How does an antibody hold a surface that is greasy in the middle and charged around the edge? The target here is the DJ-1/PfpI domain-containing protein from Agaricomycetes. The site is mostly helical, with oily side chains lying among lysines and aspartates. A binder must cover the oily part without stranding its own polar groups, and must place its charges with care.

Every structure and every binding outcome below is computed; nothing has been measured. Each round alters the incumbent, the best design so far, and a mutation is kept only if it yields a new incumbent. Residues are numbered sequentially along each chain.

Target sequence: MSTRKNVLFVFTSVDKNLLGNPSGWYLPEGAHPYYVLSPKHNITFASPKGPNPPVDSVSIDQFKDDDECVKFLGDSVAQKFLAEAKKLSDVNAKDYDAVLYVGGCITPRFPVHKRLEAEQASLNGFF

Starting antibody, heavy and light chains: VH: QVQLQQPGAELVKPGTSMKLSCKASGYDFYIYSMHWVKQRPGQGLEWIGMIAPRLGYIKYNENFKSKATLTVDKSSSTAYMQFSSLTSEDSAVYYCVRLDLSVNPDEKVEDYWGQGTTLTVSS VL: DIVLTQSPASLAVSLGQRATISCRASESLTDGKDTRFHWYQQKPGQPPKLLIFRGSTLDSGIPVRFSGSGSRTDFTLTINPVEADDVATYYCHQFFVLPPTFGSGTKLEIK

Predicted starting complex, target first:
Amino acid sequence: MSTRKNVLFVFTSVDKNLLGNPSGWYLPEGAHPYYVLSPKHNITFASPKGPNPPVDSVSIDQFKDDDECVKFLGDSVAQKFLAEAKKLSDVNAKDYDAVLYVGGCITPRFPVHKRLEAEQASLNGFF
Amino acid sequence: QVQLQQPGAELVKPGTSMKLSCKASGYDFYIYSMHWVKQRPGQGLEWIGMIAPRLGYIKYNENFKSKATLTVDKSSSTAYMQFSSLTSEDSAVYYCVRLDLSVNPDEKVEDYWGQGTTLTVSS
Amino acid sequence: DIVLTQSPASLAVSLGQRATISCRASESLTDGKDTRFHWYQQKPGQPPKLLIFRGSTLDSGIPVRFSGSGSRTDFTLTINPVEADDVATYYCHQFFVLPPTFGSGTKLEIK
Repeated sequence: MSTRKNVLFVFTSVDKNLLGNPSGWYLPEGAHPYYVLSPKHNITFASPKGPNPPVDSVSIDQFKDDDECVKFLGDSVAQKFLAEAKKLSDVNAKDYDAVLYVGGCITPRFPVHKRLEAEQASLNGFF
Repeated sequence: QVQLQQPGAELVKPGTSMKLSCKASGYDFYIYSMHWVKQRPGQGLEWIGMIAPRLGYIKYNENFKSKATLTVDKSSSTAYMQFSSLTSEDSAVYYCVRLDLSVNPDEKVEDYWGQGTTLTVSS
Repeated sequence: DIVLTQSPASLAVSLGQRATISCRASESLTDGKDTRFHWYQQKPGQPPKLLIFRGSTLDSGIPVRFSGSGSRTDFTLTINPVEADDVATYYCHQFFVLPPTFGSGTKLEIK
């Protein structure tokens, strides 16, 4: 039996890729680990811009029959966490035991304005 | 205080199209999914589908995919269900319901039901 | 689709006695952590009213004479003692797997 940990989910705030096409955080990358971790731990959502991090709309269609993804979209607790996501600059890494990054499409080398910088600015003491 | 306002009754002719409304108040309309349930006398309760307003996701019961279209108007916090071509089998009470898909066993489950719209399809 | 089989379809019980209503699911309604099985009461002309959620937890304001038990596929609603205000139709409901489904209902009457 383990102690409940404080786990931070950091969502991308990027809503378009370099080609100008819609982008955002990938639905199962948020939904699946949320349901693994939330029964056992305290979950907090954050993003570089804070509230309402943009979901990848293509991933909603791709996972329309995935039970956990559908549940996440209708889960008031998860949706409230997204709507009230903390601005990453307001987050103190010392308050959290672990960080999970929920990114957009994992593709070769988009120039990433602030996302990589936020990740690399190091939530020290995690992982 | 959470309220879901529905028209009380509608009388329509077969073959027409109809749009039922459900005006929500007293909560953040974008956070909770809206569900629709059909109840015919003696037939029990059937789930029609859901719409998640924040992200625009819609899931239909397969039995209702060709019959109903779910939409929302976010600016007025109103959910709609539109029927295609009504038949007498569509006569029923229709509820909108704020249901929650949250799976946290420590959280209180709350649902809120509209009073229902009694739809009568008669020639 | 998960079928919920309710029994009995109707039930007549004397005031002050125990009423027992059963609901059996065609598949397990739990993964060990989440049990999305609920009991509703419906009186004529009214929408269904939540009585018990997650199999056994009473909703706010519901008298303790209502209780829910069971797990996985077999669930029971117990009313003890039955009072006149309990005349209604009772539905079980699962929201564990889409589409959500309801039992066919049990009409409770006072004999």

## Round 1: heavy Y57F

What happens when heavy Tyr57, in CDR-H2, loses its hydroxyl and becomes phenylalanine?

Prediction: computed binding goes up by a large margin, and Phe57 joins the incumbent. Tyr57 packs against the target's Ile60, Lys64, Val70 and Leu73 and hydrogen-bonds to the backbone of Lys64. Phe57 keeps all the packing and gives up that bond, while heavy Lys59 gains one to the same backbone. A less polar ring probably suits this oily patch better.

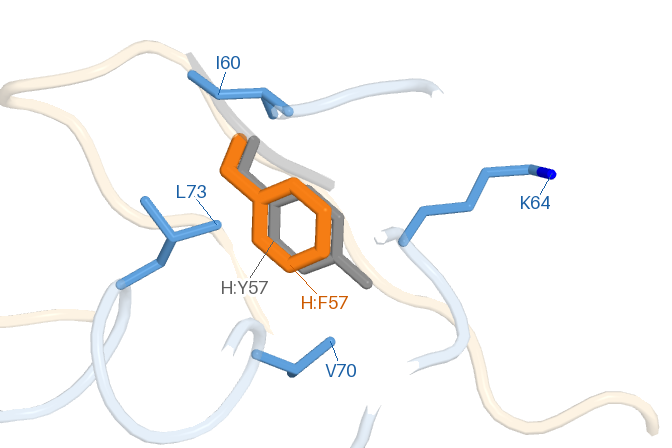
Heavy Y57F, old side chain gray and new one orange, with the target's Ile60, Lys64, Val70 and Leu73 in blue. Only one of the repeated predictions is pictured each time, with dashes for its possible hydrogen bonds; the text goes by what most predictions agree on, which may be fewer bonds.

## Round 2: heavy L55F and F57I, light F96Y and L98Y

Can CDR-H2 trade shapes, with a ring at 55 and a branched aliphatic at 57, while two CDR-L3 residues become tyrosine?

Prediction: the group comes out far behind, and the incumbent stays. The whole pose shifts. Phe55 swaps the target's Val55 for Ile60 and Gln79 while keeping Leu73; Ile57 retains only Ile60 and Val70. Light Tyr98 leaves Val70 for Asp67 and Lys71, whereas light Tyr96 keeps its backbone bond to Lys71. The smaller Ile57 may cover less of the patch, but four simultaneous mutations cannot be untangled.

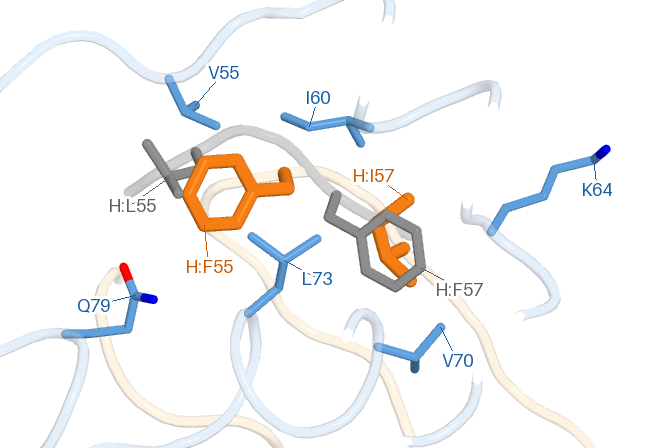
Heavy L55F and F57I beside the target's Val55, Ile60, Lys64, Val70, Leu73 and Gln79.

## Round 3: heavy M50S

Does it matter if heavy Met50, in CDR-H2, becomes a small, polar serine?

Prediction: binding is far weaker, so Met50 remains. This is striking, because Met50 only grazes the target's Val70 and Gly74. With Ser50 the model finds no placement it trusts, so there are no new contacts to read. Losing a large oily side chain may be the cause, though the contacts alone don't show it.

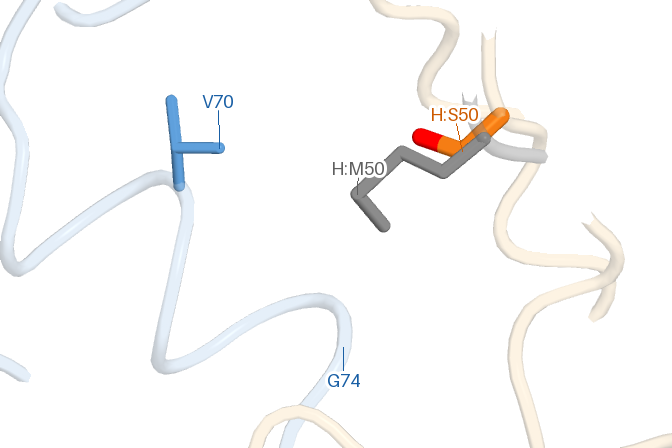
Heavy M50S near the target's Val70 and Gly74.

## Round 4: heavy L101S

Could a serine at heavy 101, in CDR-H3, do the work of leucine?

Prediction: this mutation is expected to diminish binding greatly, and it is dropped. Leu101 packs on the target's Lys71 and Gly74 and shares a backbone-to-backbone bond with Gly74. Ser101 turns to Asp75 and the backbone of Ser76 instead, and packing by neighboring CDR-H2 residues thins out. The new polar bonds probably don't repay the lost oily contact.

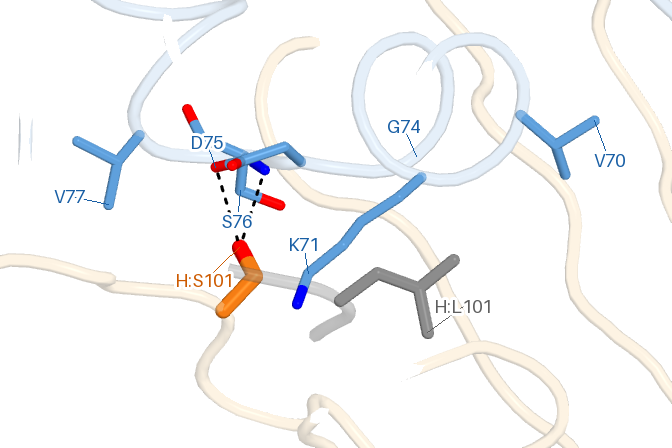
Heavy L101S with the target's Val70, Lys71, Gly74, Asp75, Ser76 and Val77.

## Round 5: heavy L55V, F57Q and D106S, light F96Y

What if CDR-H2 gets a shorter aliphatic at 55 and a polar amide at 57, with two further changes in CDR-H3 and CDR-L3?

Prediction: the design comes out behind, and none of the four is kept. Val55 holds the target's Leu73 but exchanges Val55 for Ile60. Gln57 bonds to the backbone of Ile60, yet no longer packs on Lys64 or Val70. Heavy Asp106 had merely grazed the target's Arg4, and Ser106 makes no lasting contact; light Tyr96 keeps its backbone bond to Lys71. A polar side chain at 57 is a plausible weak point, though not an isolated one.

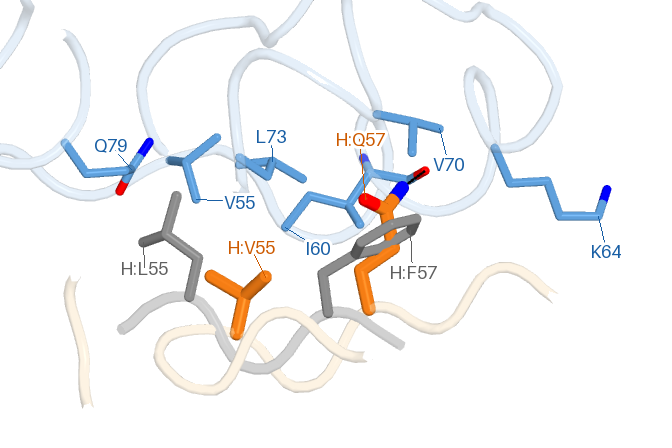
Heavy L55V and F57Q beside the target's Val55, Ile60, Lys64, Val70, Leu73 and Gln79.

## Round 6: heavy L55Y and S102F, light L98F

Do three aromatic rings, one each in CDR-H2, CDR-H3 and CDR-L3, help or crowd?

Prediction: computed binding goes up, and all three enter the incumbent. Heavy Tyr55 keeps the target's Val55 and Leu73, adds Ile60 and Gln79, and hydrogen-bonds to Gln79. Heavy Phe102 now packs on Lys71, Gly74 and Asp75, where Ser102 had only brushed the surface. Light Phe98 keeps Val70 and adds Asp67 and Lys71. Broader aromatic contact is the likely benefit, but the round can't say which ring matters most.

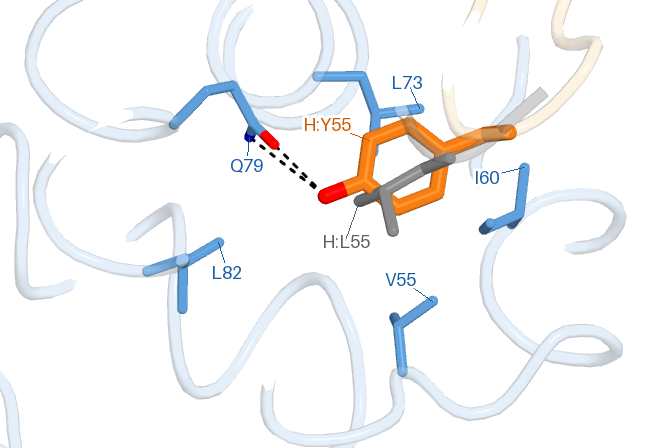
Heavy L55Y with the target's Val55, Ile60, Leu73, Gln79 and Leu82.

## Round 7: heavy Y55H

Is any ring good enough at heavy 55, or would a smaller, more polar histidine fall short?

Prediction: binding is weaker, so Tyr55 stays. His55 still packs on the target's Ile60 and Leu73 but loses Val55 and Gln79, including the hydrogen bond to Gln79. Heavy Arg54 picks up a bond to Gln79, which evidently doesn't make up the difference. Tyrosine's larger ring probably covers this spot better.

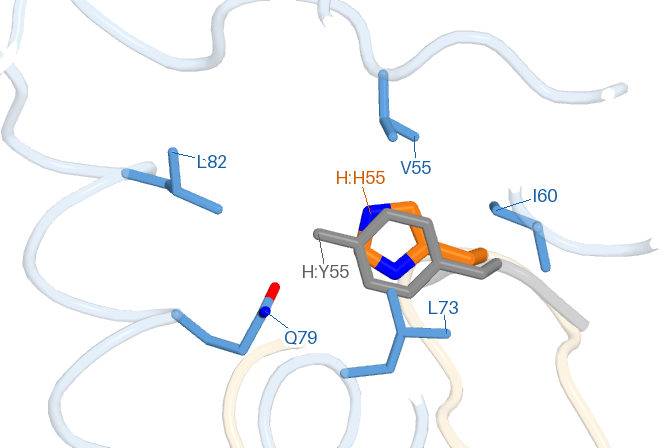
Heavy Y55H with the target's Val55, Ile60, Leu73, Gln79 and Leu82.

## Round 8: heavy Y32E, Y55K, F57E and V103I

How does the site respond when three aromatics, in CDR-H1 and CDR-H2, become charged, alongside a modest change in CDR-H3?

Prediction: the group falls far behind and is discarded. In the incumbent, Tyr32 touches the target's Ser76 and Lys80, Tyr55 and Phe57 cover the oily patch, and Val103 packs on Val77. The variant has no reliable pose, so its contacts can't be compared. Charges set against oily residues are a likely culprit, but the four mutations are not separated.

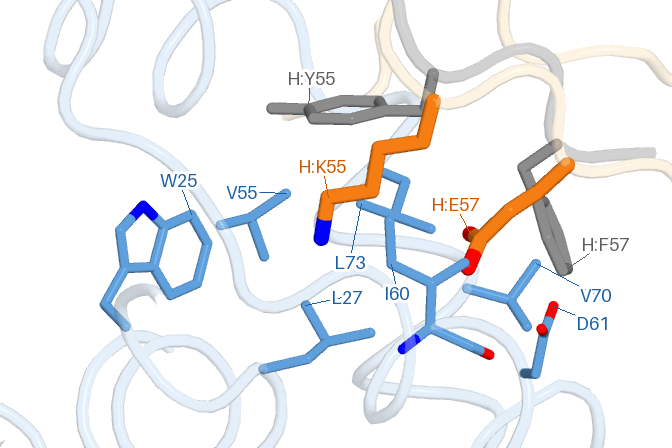
Heavy Y55K and F57E, laid onto the earlier design's pose, near the target's Trp25, Leu27, Val55, Ile60, Asp61, Val70 and Leu73.

## Round 9: heavy R54K and N104Y, light F96Y and P100L

Would a new tyrosine in CDR-H3 pay off, together with a lysine in CDR-H2 and two CDR-L3 changes?

Prediction: the set is expected to boost binding, and all four mutations are kept. Heavy Asn104 contacts only the target's Ser38; Tyr104 instead bonds to Tyr34 and Asp75 and packs on both, plus Val77. Heavy Lys54 trades a bond with Asn52 for one with Gln79. Light Tyr96 retains its backbone bond to Lys71, and light position 100 has no steady contact either way. Tyr104's wider reach is the clearest change, though the credit remains shared.

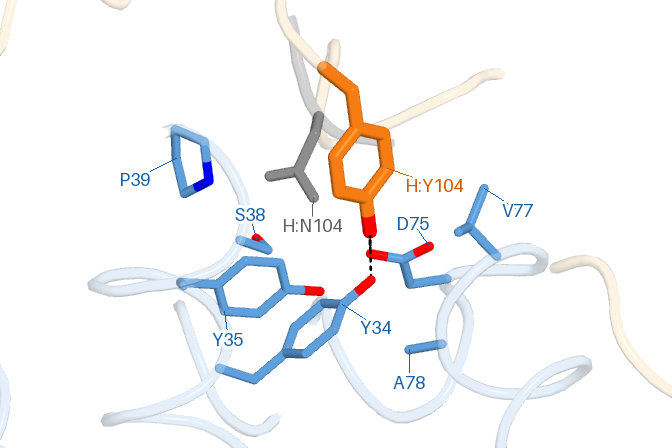
Heavy N104Y with the target's Tyr34, Tyr35, Ser38, Pro39, Asp75, Val77 and Ala78.

## Round 10: heavy Y32L and L101E, light Y96W

Might a glutamate at heavy 101 exploit the nearby target lysine, while CDR-H1 gains a leucine and CDR-L3 a tryptophan?

Prediction: binding is far weaker, and the incumbent is unchanged. Leu32 still packs on the target's Ser76, as Tyr32 did. Glu101, despite its opposite charge, only skims Lys71, and light Trp96 loses its backbone bond to that same lysine. Weakened contact around Lys71 may contribute; no single mutation can be blamed.

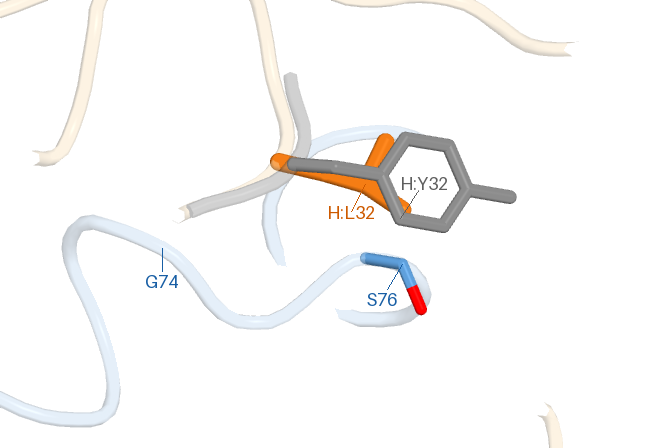
Heavy Y32L with the target's Gly74 and Ser76.

## Round 11: heavy I31P and L101Y, light F98Y

Can proline replace isoleucine in CDR-H1 while CDR-H3 and CDR-L3 each take a tyrosine?

Prediction: the trio comes out far behind and goes no further. Ile31 packs on the target's Ser76, Gln79 and Lys80; Pro31 just grazes Leu73 and Gln79. Tyr101 still packs on Lys71, and light Tyr98 reproduces every contact of Phe98. Heavy Tyr104, however, leaves Tyr34 and Asp75 for Ile43 and Phe81. The weaker hold at 31 and the displaced Tyr104 fit the result without proving a cause.

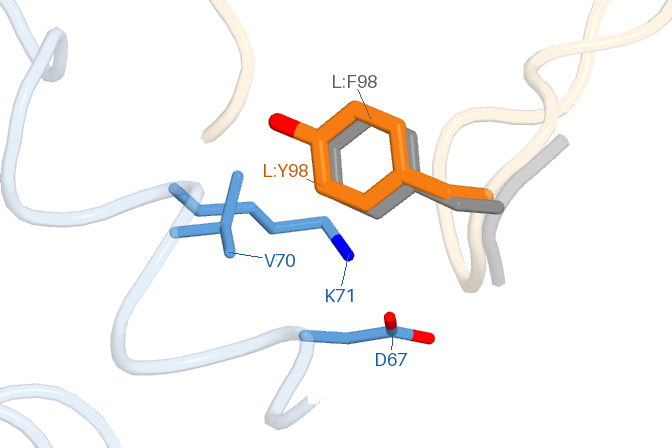
Light F98Y with the target's Asp67, Val70 and Lys71.

## Round 12: heavy Y32F, S33P and F57L

What follows from a lost hydroxyl at 32, a proline at 33 and a leucine at 57?

Prediction: computed binding drops sharply, and all three are rejected. Ser33, in CDR-H1, shares a backbone-to-backbone bond with the target's Gly74, and Phe57 covers the oily patch. The variant's pose can't be trusted, so its contacts say little. Proline lacks the backbone hydrogen that serine has, which may disturb the pairing at 33, but the mutations are not tested apart.

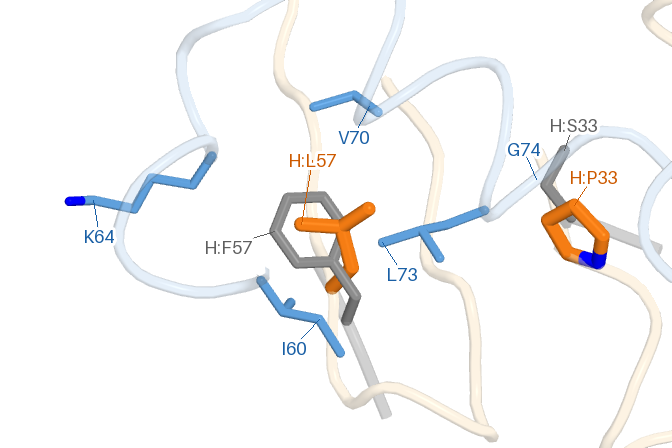
Heavy S33P and F57L with the target's Ile60, Lys64, Val70, Leu73 and Gly74.

## Round 13: heavy F57L, D100E and P105M, light Y96F

Does leucine at heavy 57 fare differently in other company, with two CDR-H3 changes and light 96 returned to phenylalanine?

Prediction: this version is weaker, and the incumbent holds. Leu57 keeps the target's Val70 and Leu73 but loses Ile60 and Lys64. Glu100 gains a bond to Ser76, Met105 moves from Pro39 to Arg4, and light Phe96 preserves the backbone bond to Lys71. Leucine's smaller surface may explain part of the loss.

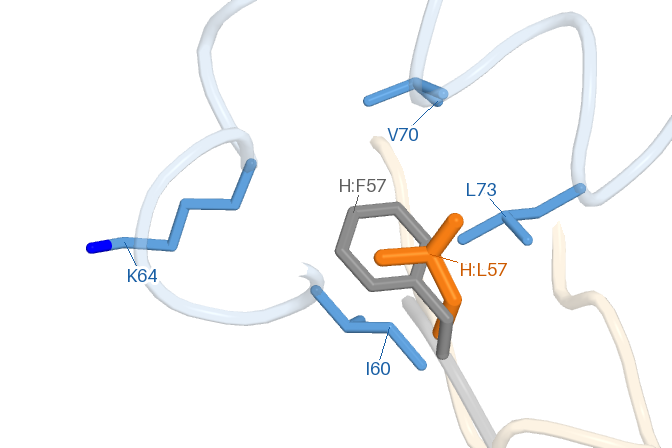
Heavy F57L with the target's Ile60, Lys64, Val70 and Leu73.

## Round 14: heavy A52R

Is there room for a long, charged arginine at heavy 52, in CDR-H2?

Prediction: binding is diminished by a wide margin, so Ala52 stays. Alanine packs neatly on the target's Leu73. Arg52 leaves the model without a dependable pose. Its bulk and charge probably clash with a spot that holds a small, oily residue.

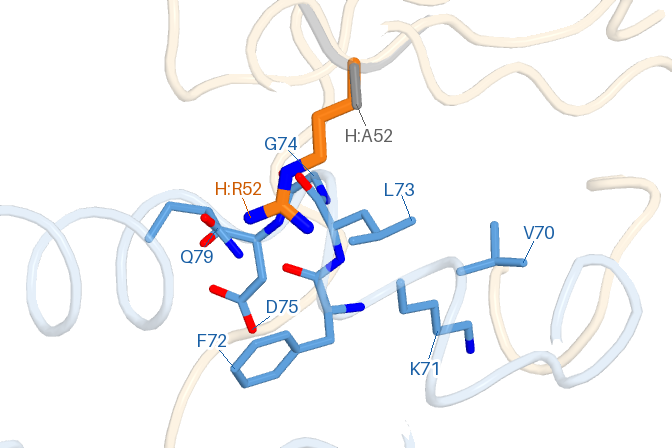
Heavy A52R, laid onto the earlier design's pose, near the target's Val70, Lys71, Phe72, Leu73, Gly74, Asp75 and Gln79.

## Round 15: light V97S

Does light Val97, in CDR-L3, need to be oily?

Prediction: computed binding is essentially level, so the incumbent is retained. Both valine and serine only skim the target's Asp67, which fits a position with little influence.

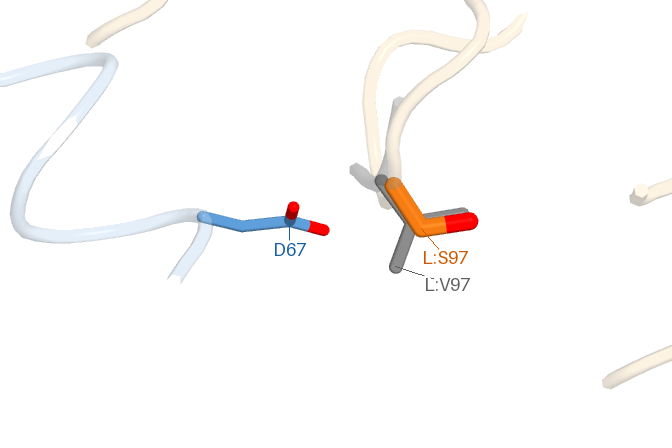
Light V97S with the target's Asp67.

## Round 16: heavy I31N and M50W, light Y96Q

Can a large tryptophan at heavy 50 carry a design that also takes polar residues at heavy 31 and light 96?

Prediction: the design lands far behind, and its mutations are not adopted. Trp50 gains packing on the target's Val70, Leu73 and Gly74. Meanwhile Asn31 merely brushes Gln79 and Ala83, light Gln96 loses its backbone bond to Lys71, and heavy Ser33 loses its backbone pairing with Gly74. Added contact at 50 evidently doesn't offset the rest.

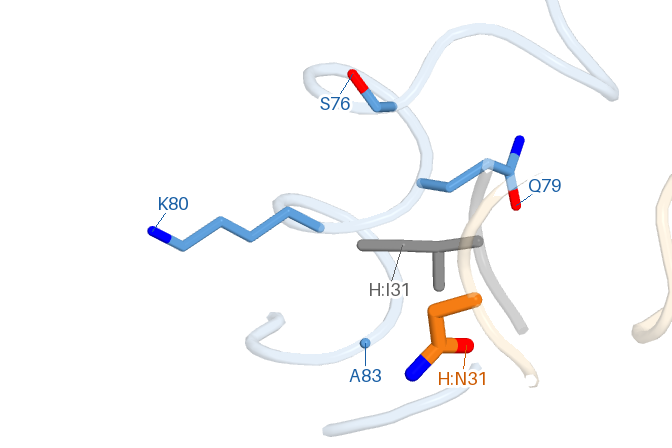
Heavy I31N with the target's Ser76, Gln79, Lys80 and Ala83.

The overall best is therefore the design from Round 9, predicted to bind far more strongly than the start.

Final antibody, heavy and light chains: VH: QVQLQQPGAELVKPGTSMKLSCKASGYDFYIYSMHWVKQRPGQGLEWIGMIAPKYGFIKYNENFKSKATLTVDKSSSTAYMQFSSLTSEDSAVYYCVRLDLFVYPDEKVEDYWGQGTTLTVSS VL: DIVLTQSPASLAVSLGQRATISCRASESLTDGKDTRFHWYQQKPGQPPKLLIFRGSTLDSGIPVRFSGSGSRTDFTLTINPVEADDVATYYCHQFYVFPLTFGSGTKLEIK

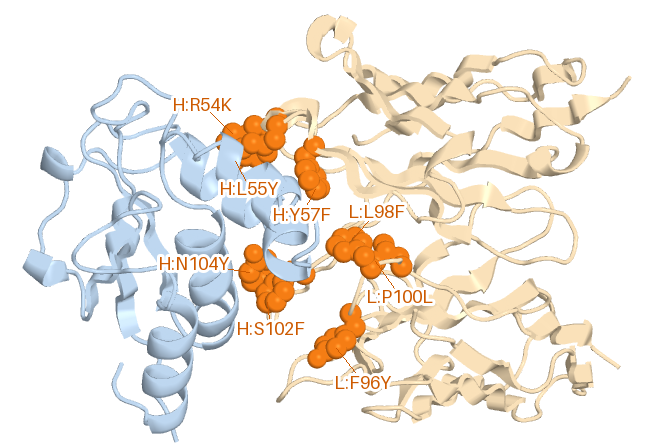
The whole final complex, target pale blue and binder pale orange, with side chains that differ from the start as orange spheres.

## What this target wants from a binder

The predictions favor an aromatic, oily center in CDR-H2. Heavy 57 is the clearest case: phenylalanine beats tyrosine on its own, while isoleucine, leucine, glutamine and glutamate appear only in losing groups. Heavy 55 favors tyrosine, which alone outperforms histidine. Beside them, heavy Met50 and the small Ala52 are best left alone, since serine at 50 and arginine at 52 each cost heavily as single mutations.

In CDR-H3, heavy 101 favors leucine: serine fails alone, and glutamate and tyrosine fail in company. Phe102 and Tyr104 arrive in winning groups, so their own shares are unknown. In CDR-H1, Ile31, Tyr32 and Ser33 look worth keeping, though their replacements are tested only in groups.

On the light chain, 96 favors a residue that keeps the backbone bond to the target's Lys71, as both phenylalanine and tyrosine do. Phenylalanine at 98 sits in a winning group, while 97 looks tolerant.

What to avoid, with due doubt where mutations came together, is charge over the oily patch, proline in CDR-H1, and polar swaps that give up oily contact for a new hydrogen bond.